The target is an NAD(P)H-binding protein from Peribacillus, or possibly one domain of it.

Target sequence: MTYTIVRPVALTNEQASGKIFADEKVFHTDKSIPRADVAAVLAQSVTEEITFNKTFKIFSGTLPIKESLNNI

Starting nanobody, numbered sequentially along the chain: DVQLVESGGGSVQAGGSLRLSCAASGRTSDIYFMAWFRQAPGKEREFVVAIVTEFGYTSYADSVKGRFTISVDNAKDTVYLQMNSLKPEDTAVYYCAAVDLSRGFTIYFPYWGLGTQVTVSS

Structure prediction before any mutation:
Amino acid sequence: MTYTIVRPVALTNEQASGKIFADEKVFHTDKSIPRADVAAVLAQSVTEEITFNKTFKIFSGTLPIKESLNNI
Amino acid sequence: DVQLVESGGGSVQAGGSLRLSCAASGRTSDIYFMAWFRQAPGKEREFVVAIVTEFGYTSYADSVKGRFTISVDNAKDTVYLQMNSLKPEDTAVYYCAAVDLSRGFTIYFPYWGLGTQVTVSS
């Protein structure tokens, strides 16, 4: 079975930026991410094979979601 | 828990349309991700489409893009799959699936319907 686990940092209610950073490494950070961006990452991850059977952290960043997922 | 009931399956000729529904009941307020999968005889279950219910973001398998459209009616806890330009290759049992917030932000579907048959004749 295929799974993806997305671990966002602190959530905000701001509008989605469409720009994130994704990293498999577990670390603490003061960064945040809009709830709408988390939702967009989940939708994208369903069809992104690079995310299959992975657990990764996300927060607000500078790259479009698809490009960010390629860097995990 | 959550129960999912599909409806709207049937037989149509190639080029035709069908609209599937999936009604959720039970603890539905925590559902955030719903999806359709399908399984043709002798094949593995495959992803068709998903929607994040609060924000409406969607993801479609390449094989159905432009022909299928998912939508959600959050007041009725129901998702719909409008299937247009149907092909014999779309013949399958279509399953509704969902995940709720109790598992965090995961793409692993613990809740499944029993399926509805779609048959497309050439």

None of these nanobodies has been made or tested, so every structure and every effect on binding is a prediction.

The first candidate is F55G, in the nanobody's CDR2 loop, where Phe55 lies against Arg35, Ala36 and Ala39 on a target helix. The predicted effect is strongly negative, and the starting sequence remains the working design. The variant cannot be placed reliably on the target. Small alanines leave room for a ring to settle close to the helix, and glycine probably gives up that cover while loosening the loop.

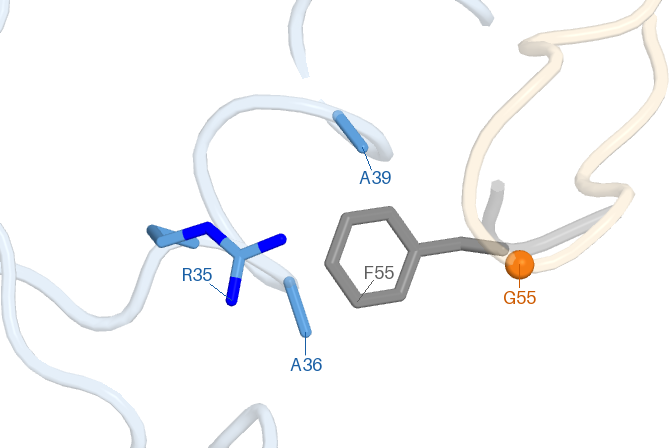
F55G laid onto the earlier pose beside Arg35, Ala36 and Ala39, with the old side chain in gray, the new one in orange and target residues in blue. Each close-up shows one of several predicted models, with close polar atoms joined by dashes; the discussion ignores those that don't recur across predictions.

Next is T58M, at a CDR2 threonine that only grazes the target's Ala43. Predicted affinity is essentially unchanged, and the replacement is not kept. Methionine makes the same glancing contact, which suggests that this side chain has little part in the interface.

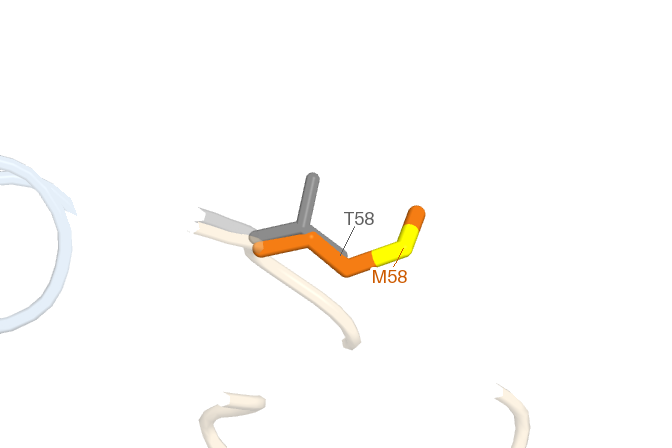
T58M, with no target residue near enough to draw.

Y57D replaces a CDR2 tyrosine that covers the target's Ala36, Ala39 and Ala40. This candidate is a poorer predicted binder, so Tyr57 stays. Aspartate still reaches Ala39 and Ala40 but loses Ala36. A short, charged side chain is probably a bad match for a patch of methyl groups with no positive charge to offer.

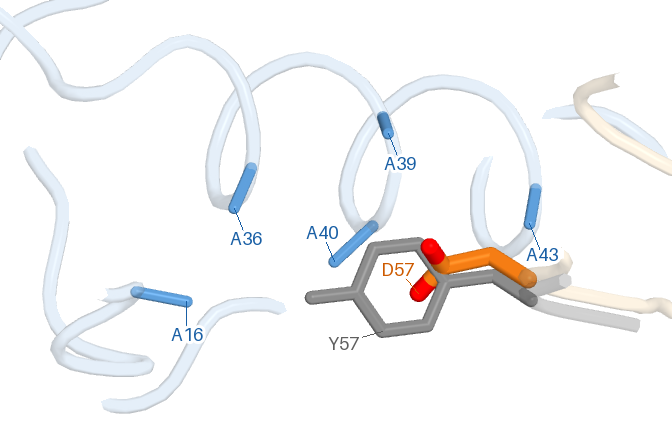
Y57D near the target's Ala36, Ala39 and Ala40.

Y57W and T58V come together, changing the ring over those alanines and the threonine at the edge of Ala43. The pair is expected to hurt badly and is dropped. No dependable complex emerges. Tryptophan may be too bulky here, but its effect cannot be separated from that of the valine.

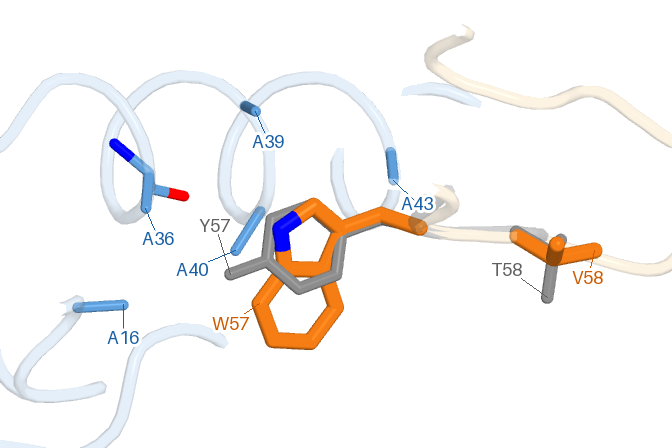
Y57W and T58V with the target's Ala36, Ala39, Ala40 and Ala43.

Another candidate combines F55V and Y57M, replacing both CDR2 rings along the target helix from Arg35 to Ala40. Predicted affinity is far lower, and the working design keeps its rings. Again the binding position is uncertain. Valine and methionine are both nonpolar, so greasiness alone seems insufficient, and a flat ring may matter at one or both sites.

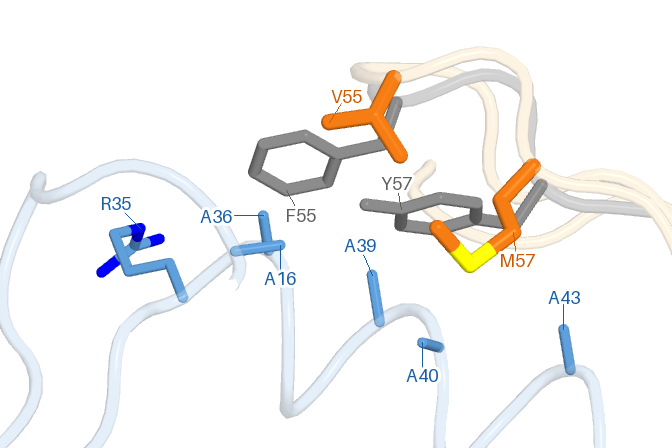
F55V and Y57M beside the target's Arg35, Ala36, Ala39 and Ala40.

E54Y changes the CDR2 glutamate that forms a salt bridge with the target's Arg35. The predicted effect is negative, and Glu54 is retained. Tyrosine finds no lasting contact with the target, so the likely cost is a charge pair lost with nothing in return.

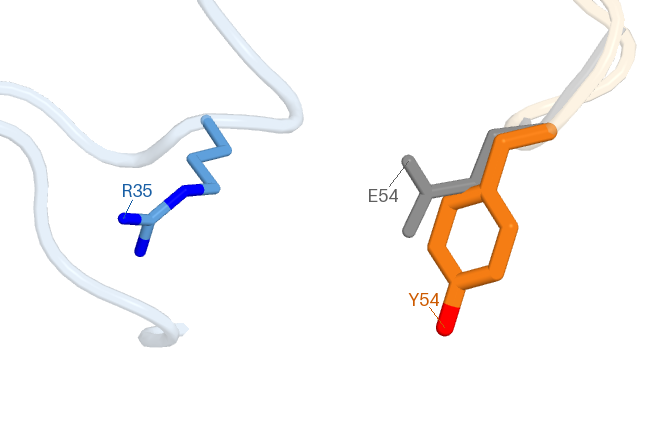
E54Y and the target's Arg35.

One position earlier, T53V replaces a threonine that has no stable contact with the target. The candidate is about as good a predicted binder as the working design, which stays as it is. Valine is similar in shape and makes no lasting contact either, so the hydroxyl seems to matter little.

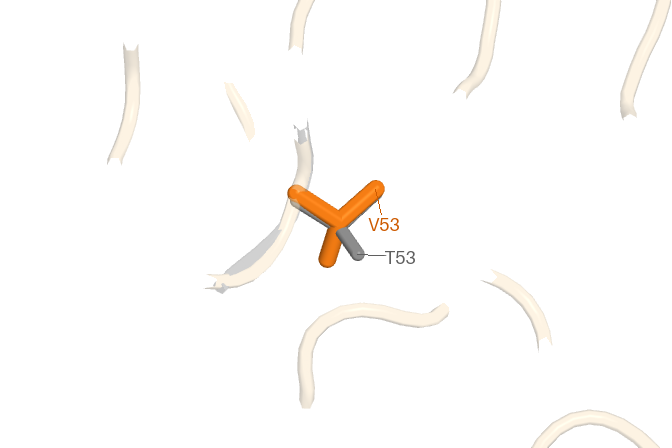
T53V, with no target residue within drawing range.

Y57W now appears with S59N. In the working design, Tyr57 covers the target's alanine patch and Ser59 hydrogen-bonds to the backbone of its Ala43. Predicted affinity is lower, and neither replacement is kept. Asparagine preserves that bond, rests against Ala43 and Thr47, and adds hydrogen bonds to Thr47 and the backbone of Gln44. Tryptophan, however, holds only Ala40. The lost cover may outweigh the new polar contacts, though neither replacement is tried alone.

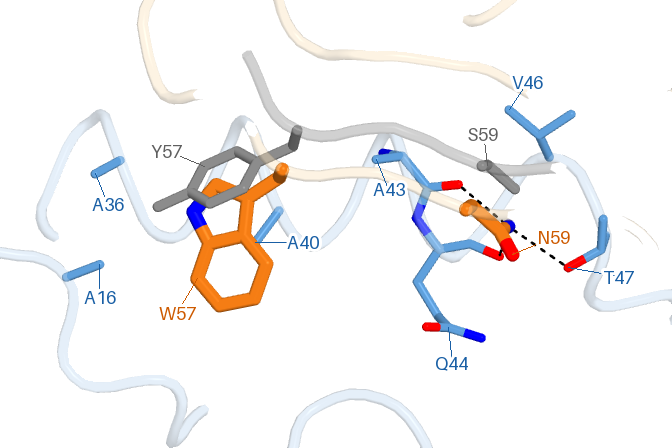
Y57W and S59N near the target's Ala40, Ala43, Gln44 and Thr47.

F33L and F105Y change two different loops. Phe33, in CDR1, touches the target's Ala43 and Val46. Phe105, in CDR3, makes a backbone-to-backbone hydrogen bond with the target's Val6 and sets its ring among Val6, Pro8, Leu11, Val38 and Leu42. The combination is a better predicted binder and becomes the working design.

Tyr105 keeps the backbone bond and those neighbors, apart from Leu11 in this model, while Leu33 only brushes Val46. Elsewhere, the nanobody's Ala50 now meets Val46, its Val52 meets Ala43, and its Ser59 gains a hydrogen bond to Thr47. The smaller leucine may let CDR2 settle closer to the helix, but the credit belongs to the pair.

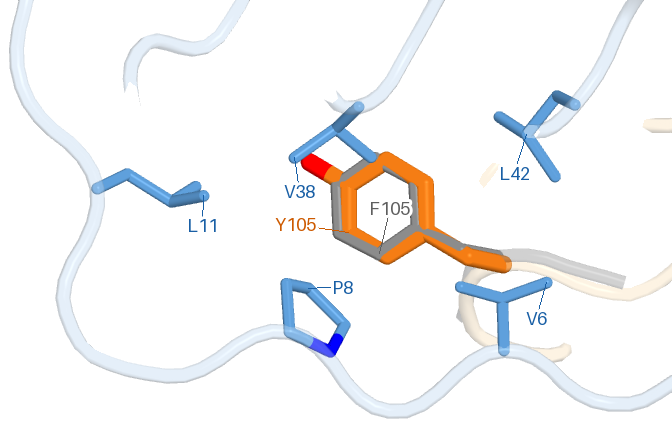
F105Y among the target's Val6, Pro8, Leu11, Val38 and Leu42.

V52R and Y108D each introduce a charge. The nanobody's Val52 sits against the target's Ala39 and Ala43, and Tyr108, in CDR3, leans on the target's Met1 and Tyr3. The predicted effect is severely negative, so both are discarded. The variant has no convincing placement. Either could be responsible, since arginine is long for a spot so close to the helix and aspartate removes a broad contact surface.

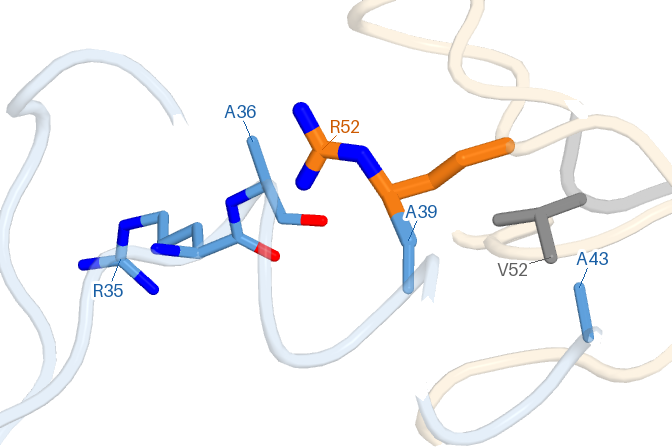
V52R near the target's Arg35, Ala39 and Ala43.

Y105R replaces the CDR3 ring nestled among the target's Val6, Pro8, Val38 and Leu42. It is expected to hurt, and Tyr105 remains. Arginine holds the backbone bond and touches Pro8 and Leu42, but no longer lies snugly against either valine. Its positive charge also comes close to the target's Arg35. Poorer filling and repulsion probably both contribute, despite a new contact between the nanobody's Ser59 and Ala43.

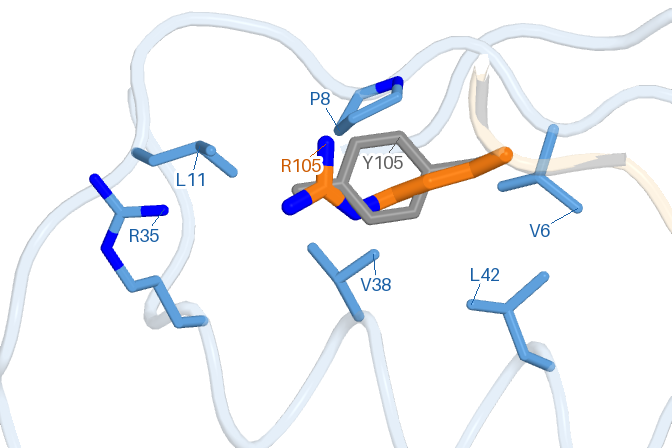
Y105R with the target's Val6, Pro8, Arg35, Val38 and Leu42.

L33N is paired with I107L. Leu33 just reaches the target's Val46, while Ile107, in CDR3, bonds backbone to backbone with the target's Thr4 and fits against Thr4, Leu42, Ser45 and Val46. This is a much poorer predicted binder and is set aside. With no trustworthy complex to inspect, the cause is open. Asparagine brings a polar group near a nonpolar surface, and leucine lacks the branch near the backbone that suits isoleucine to a strand.

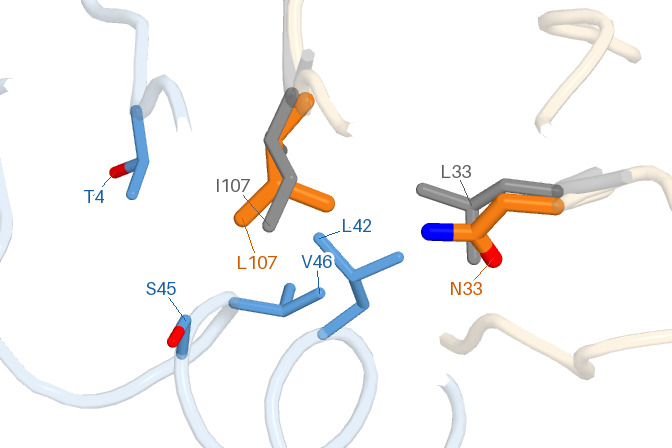
L33N and I107L beside the target's Thr4, Leu42, Ser45 and Val46.

Y108F removes the hydroxyl from the CDR3 ring next to the target's Met1 and Tyr3. Predicted affinity is higher, and the replacement joins F33L and F105Y in the working design. Phenylalanine keeps Tyr3 and lets go of Met1, while the nanobody's Leu101 takes over from its Tyr32 in touching the target's Leu42. A less polar ring may sit more comfortably here, although the contacts do not clearly explain the gain.

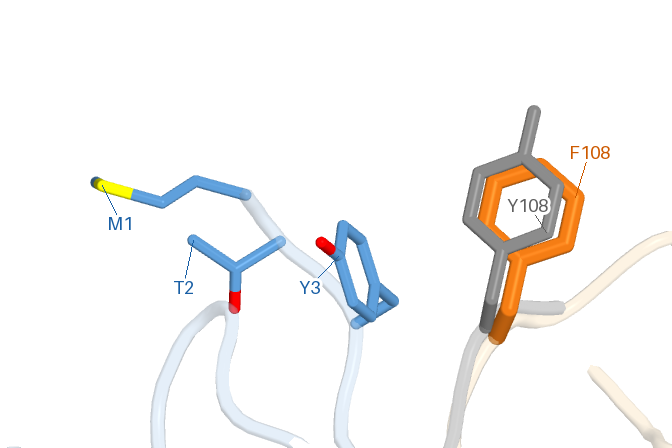
Y108F by the target's Met1, Thr2 and Tyr3.

F55Y adds a hydroxyl to the CDR2 ring that lies on the target's Arg35, Ala36 and Ala39. The predicted effect is negative, so Phe55 stays. Tyrosine keeps the alanines but loses Arg35, and the salt bridge from the nanobody's Glu54 disappears too. Phenylalanine may therefore help hold the arginine where the glutamate can reach it.

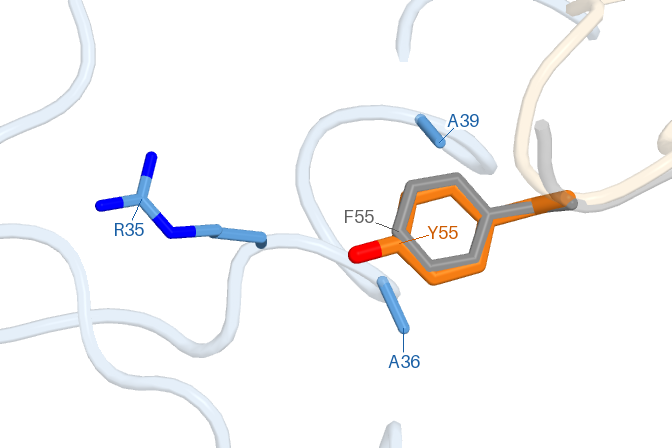
F55Y against the target's Arg35, Ala36 and Ala39.

I107T changes the CDR3 isoleucine that spans the target's strand at Thr4 and its helix at Leu42, Ser45 and Val46. The result is a poorer predicted binder and is not carried forward. Threonine keeps the backbone pairing, and both it and the neighboring Thr106 add hydrogen bonds to the backbone of Thr4. Yet the nanobody's residues 101, 105 and 107 all lose Leu42, even as its Tyr32 regains it, and its Leu33 leaves Val46. The extra bonds apparently cannot make up for a loosened hydrophobic cluster.

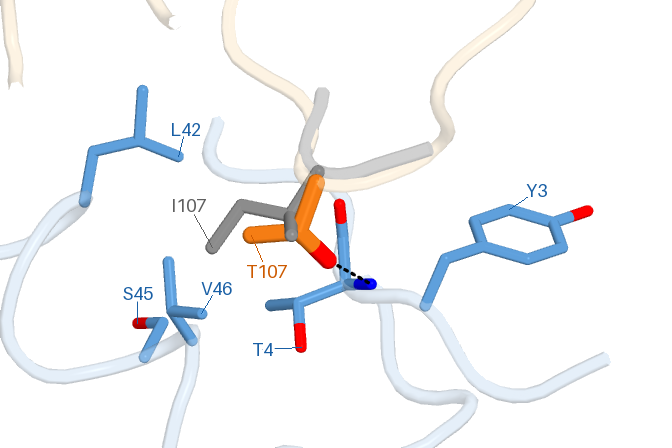
I107T with the target's Thr4, Leu42, Ser45 and Val46.

E54W puts a large ring in place of the glutamate paired with the target's Arg35. Predicted affinity is much lower, and Glu54 is kept. Like tyrosine, tryptophan forms no persistent target contact, which again points to the lost salt bridge. Farther away, the nanobody's Tyr32 replaces its Leu101 on Leu42, and its Thr106 meets the target's Ile5. These shifts do not explain why the loss is so large.

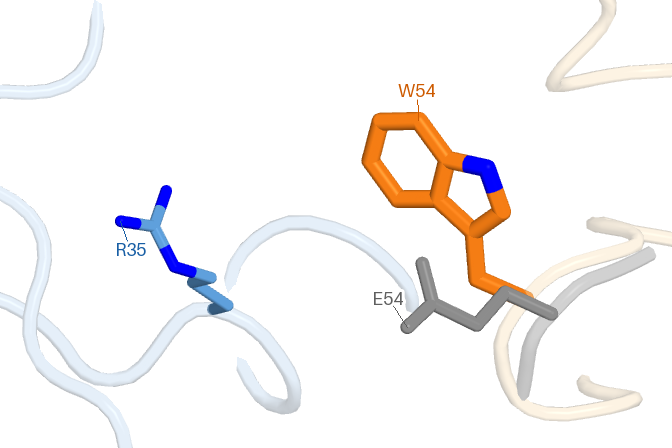
E54W and the target's Arg35.

T58H and Y105M alter the threonine skimming the target's Ala43 and the CDR3 ring, which in the working design now touches Leu11 as well as Val6, Pro8, Val38 and Leu42. The pair is expected to hurt and is dropped. Histidine stays at the margin of Ala43, and methionine keeps the backbone bond and all those neighbors except Leu11. A flexible chain may fill this site less well than a ring, though the histidine could share the blame.

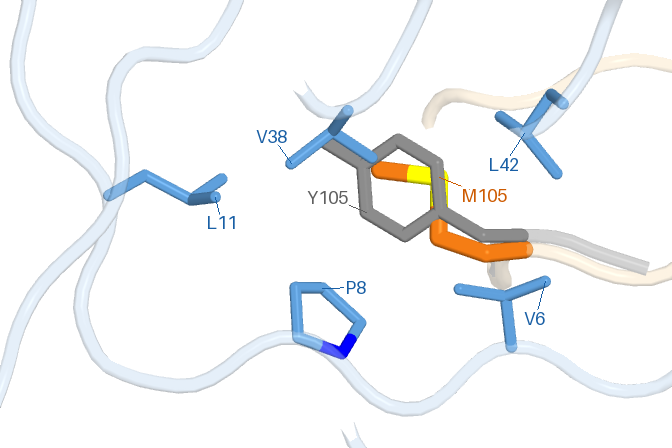
Y105M among the target's Val6, Pro8, Leu11, Val38 and Leu42.

The best design overall carries F33L, F105Y and Y108F. It is a far better predicted binder than the starting nanobody, and its interface is modelled with confidence.

Final sequence: DVQLVESGGGSVQAGGSLRLSCAASGRTSDIYLMAWFRQAPGKEREFVVAIVTEFGYTSYADSVKGRFTISVDNAKDTVYLQMNSLKPEDTAVYYCAAVDLSRGYTIFFPYWGLGTQVTVSS

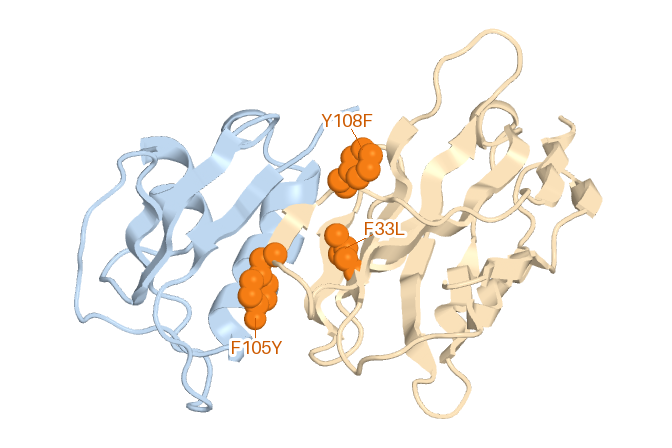
The final complex, with the target in pale blue, the nanobody in pale orange and the side chains that differ from the start as orange spheres.

On this target, the predictions favor a binder that pairs its backbone with the strand at Thr4 and Val6 and covers the adjacent helix with closely fitting, mostly nonpolar side chains. In CDR3, that means an aromatic ring at 105, isoleucine at 107 to reach the target's Leu42 and Val46, and phenylalanine at 108 against its Tyr3. Leucine at 33 is favored together with tyrosine at 105.

In CDR2, the predictions favor glutamate at 54 for the target's Arg35, with phenylalanine at 55 and tyrosine at 57 over the helix's alanines. The best design also keeps a compact valine at 52 and a hydrogen-bonding serine at 59, while positions 53 and 58 appear to offer little. The changes to avoid are those that break the salt bridge, put charge on the nonpolar patches, reshape the CDR2 rings, or trade hydrophobic fit for extra hydrogen bonds.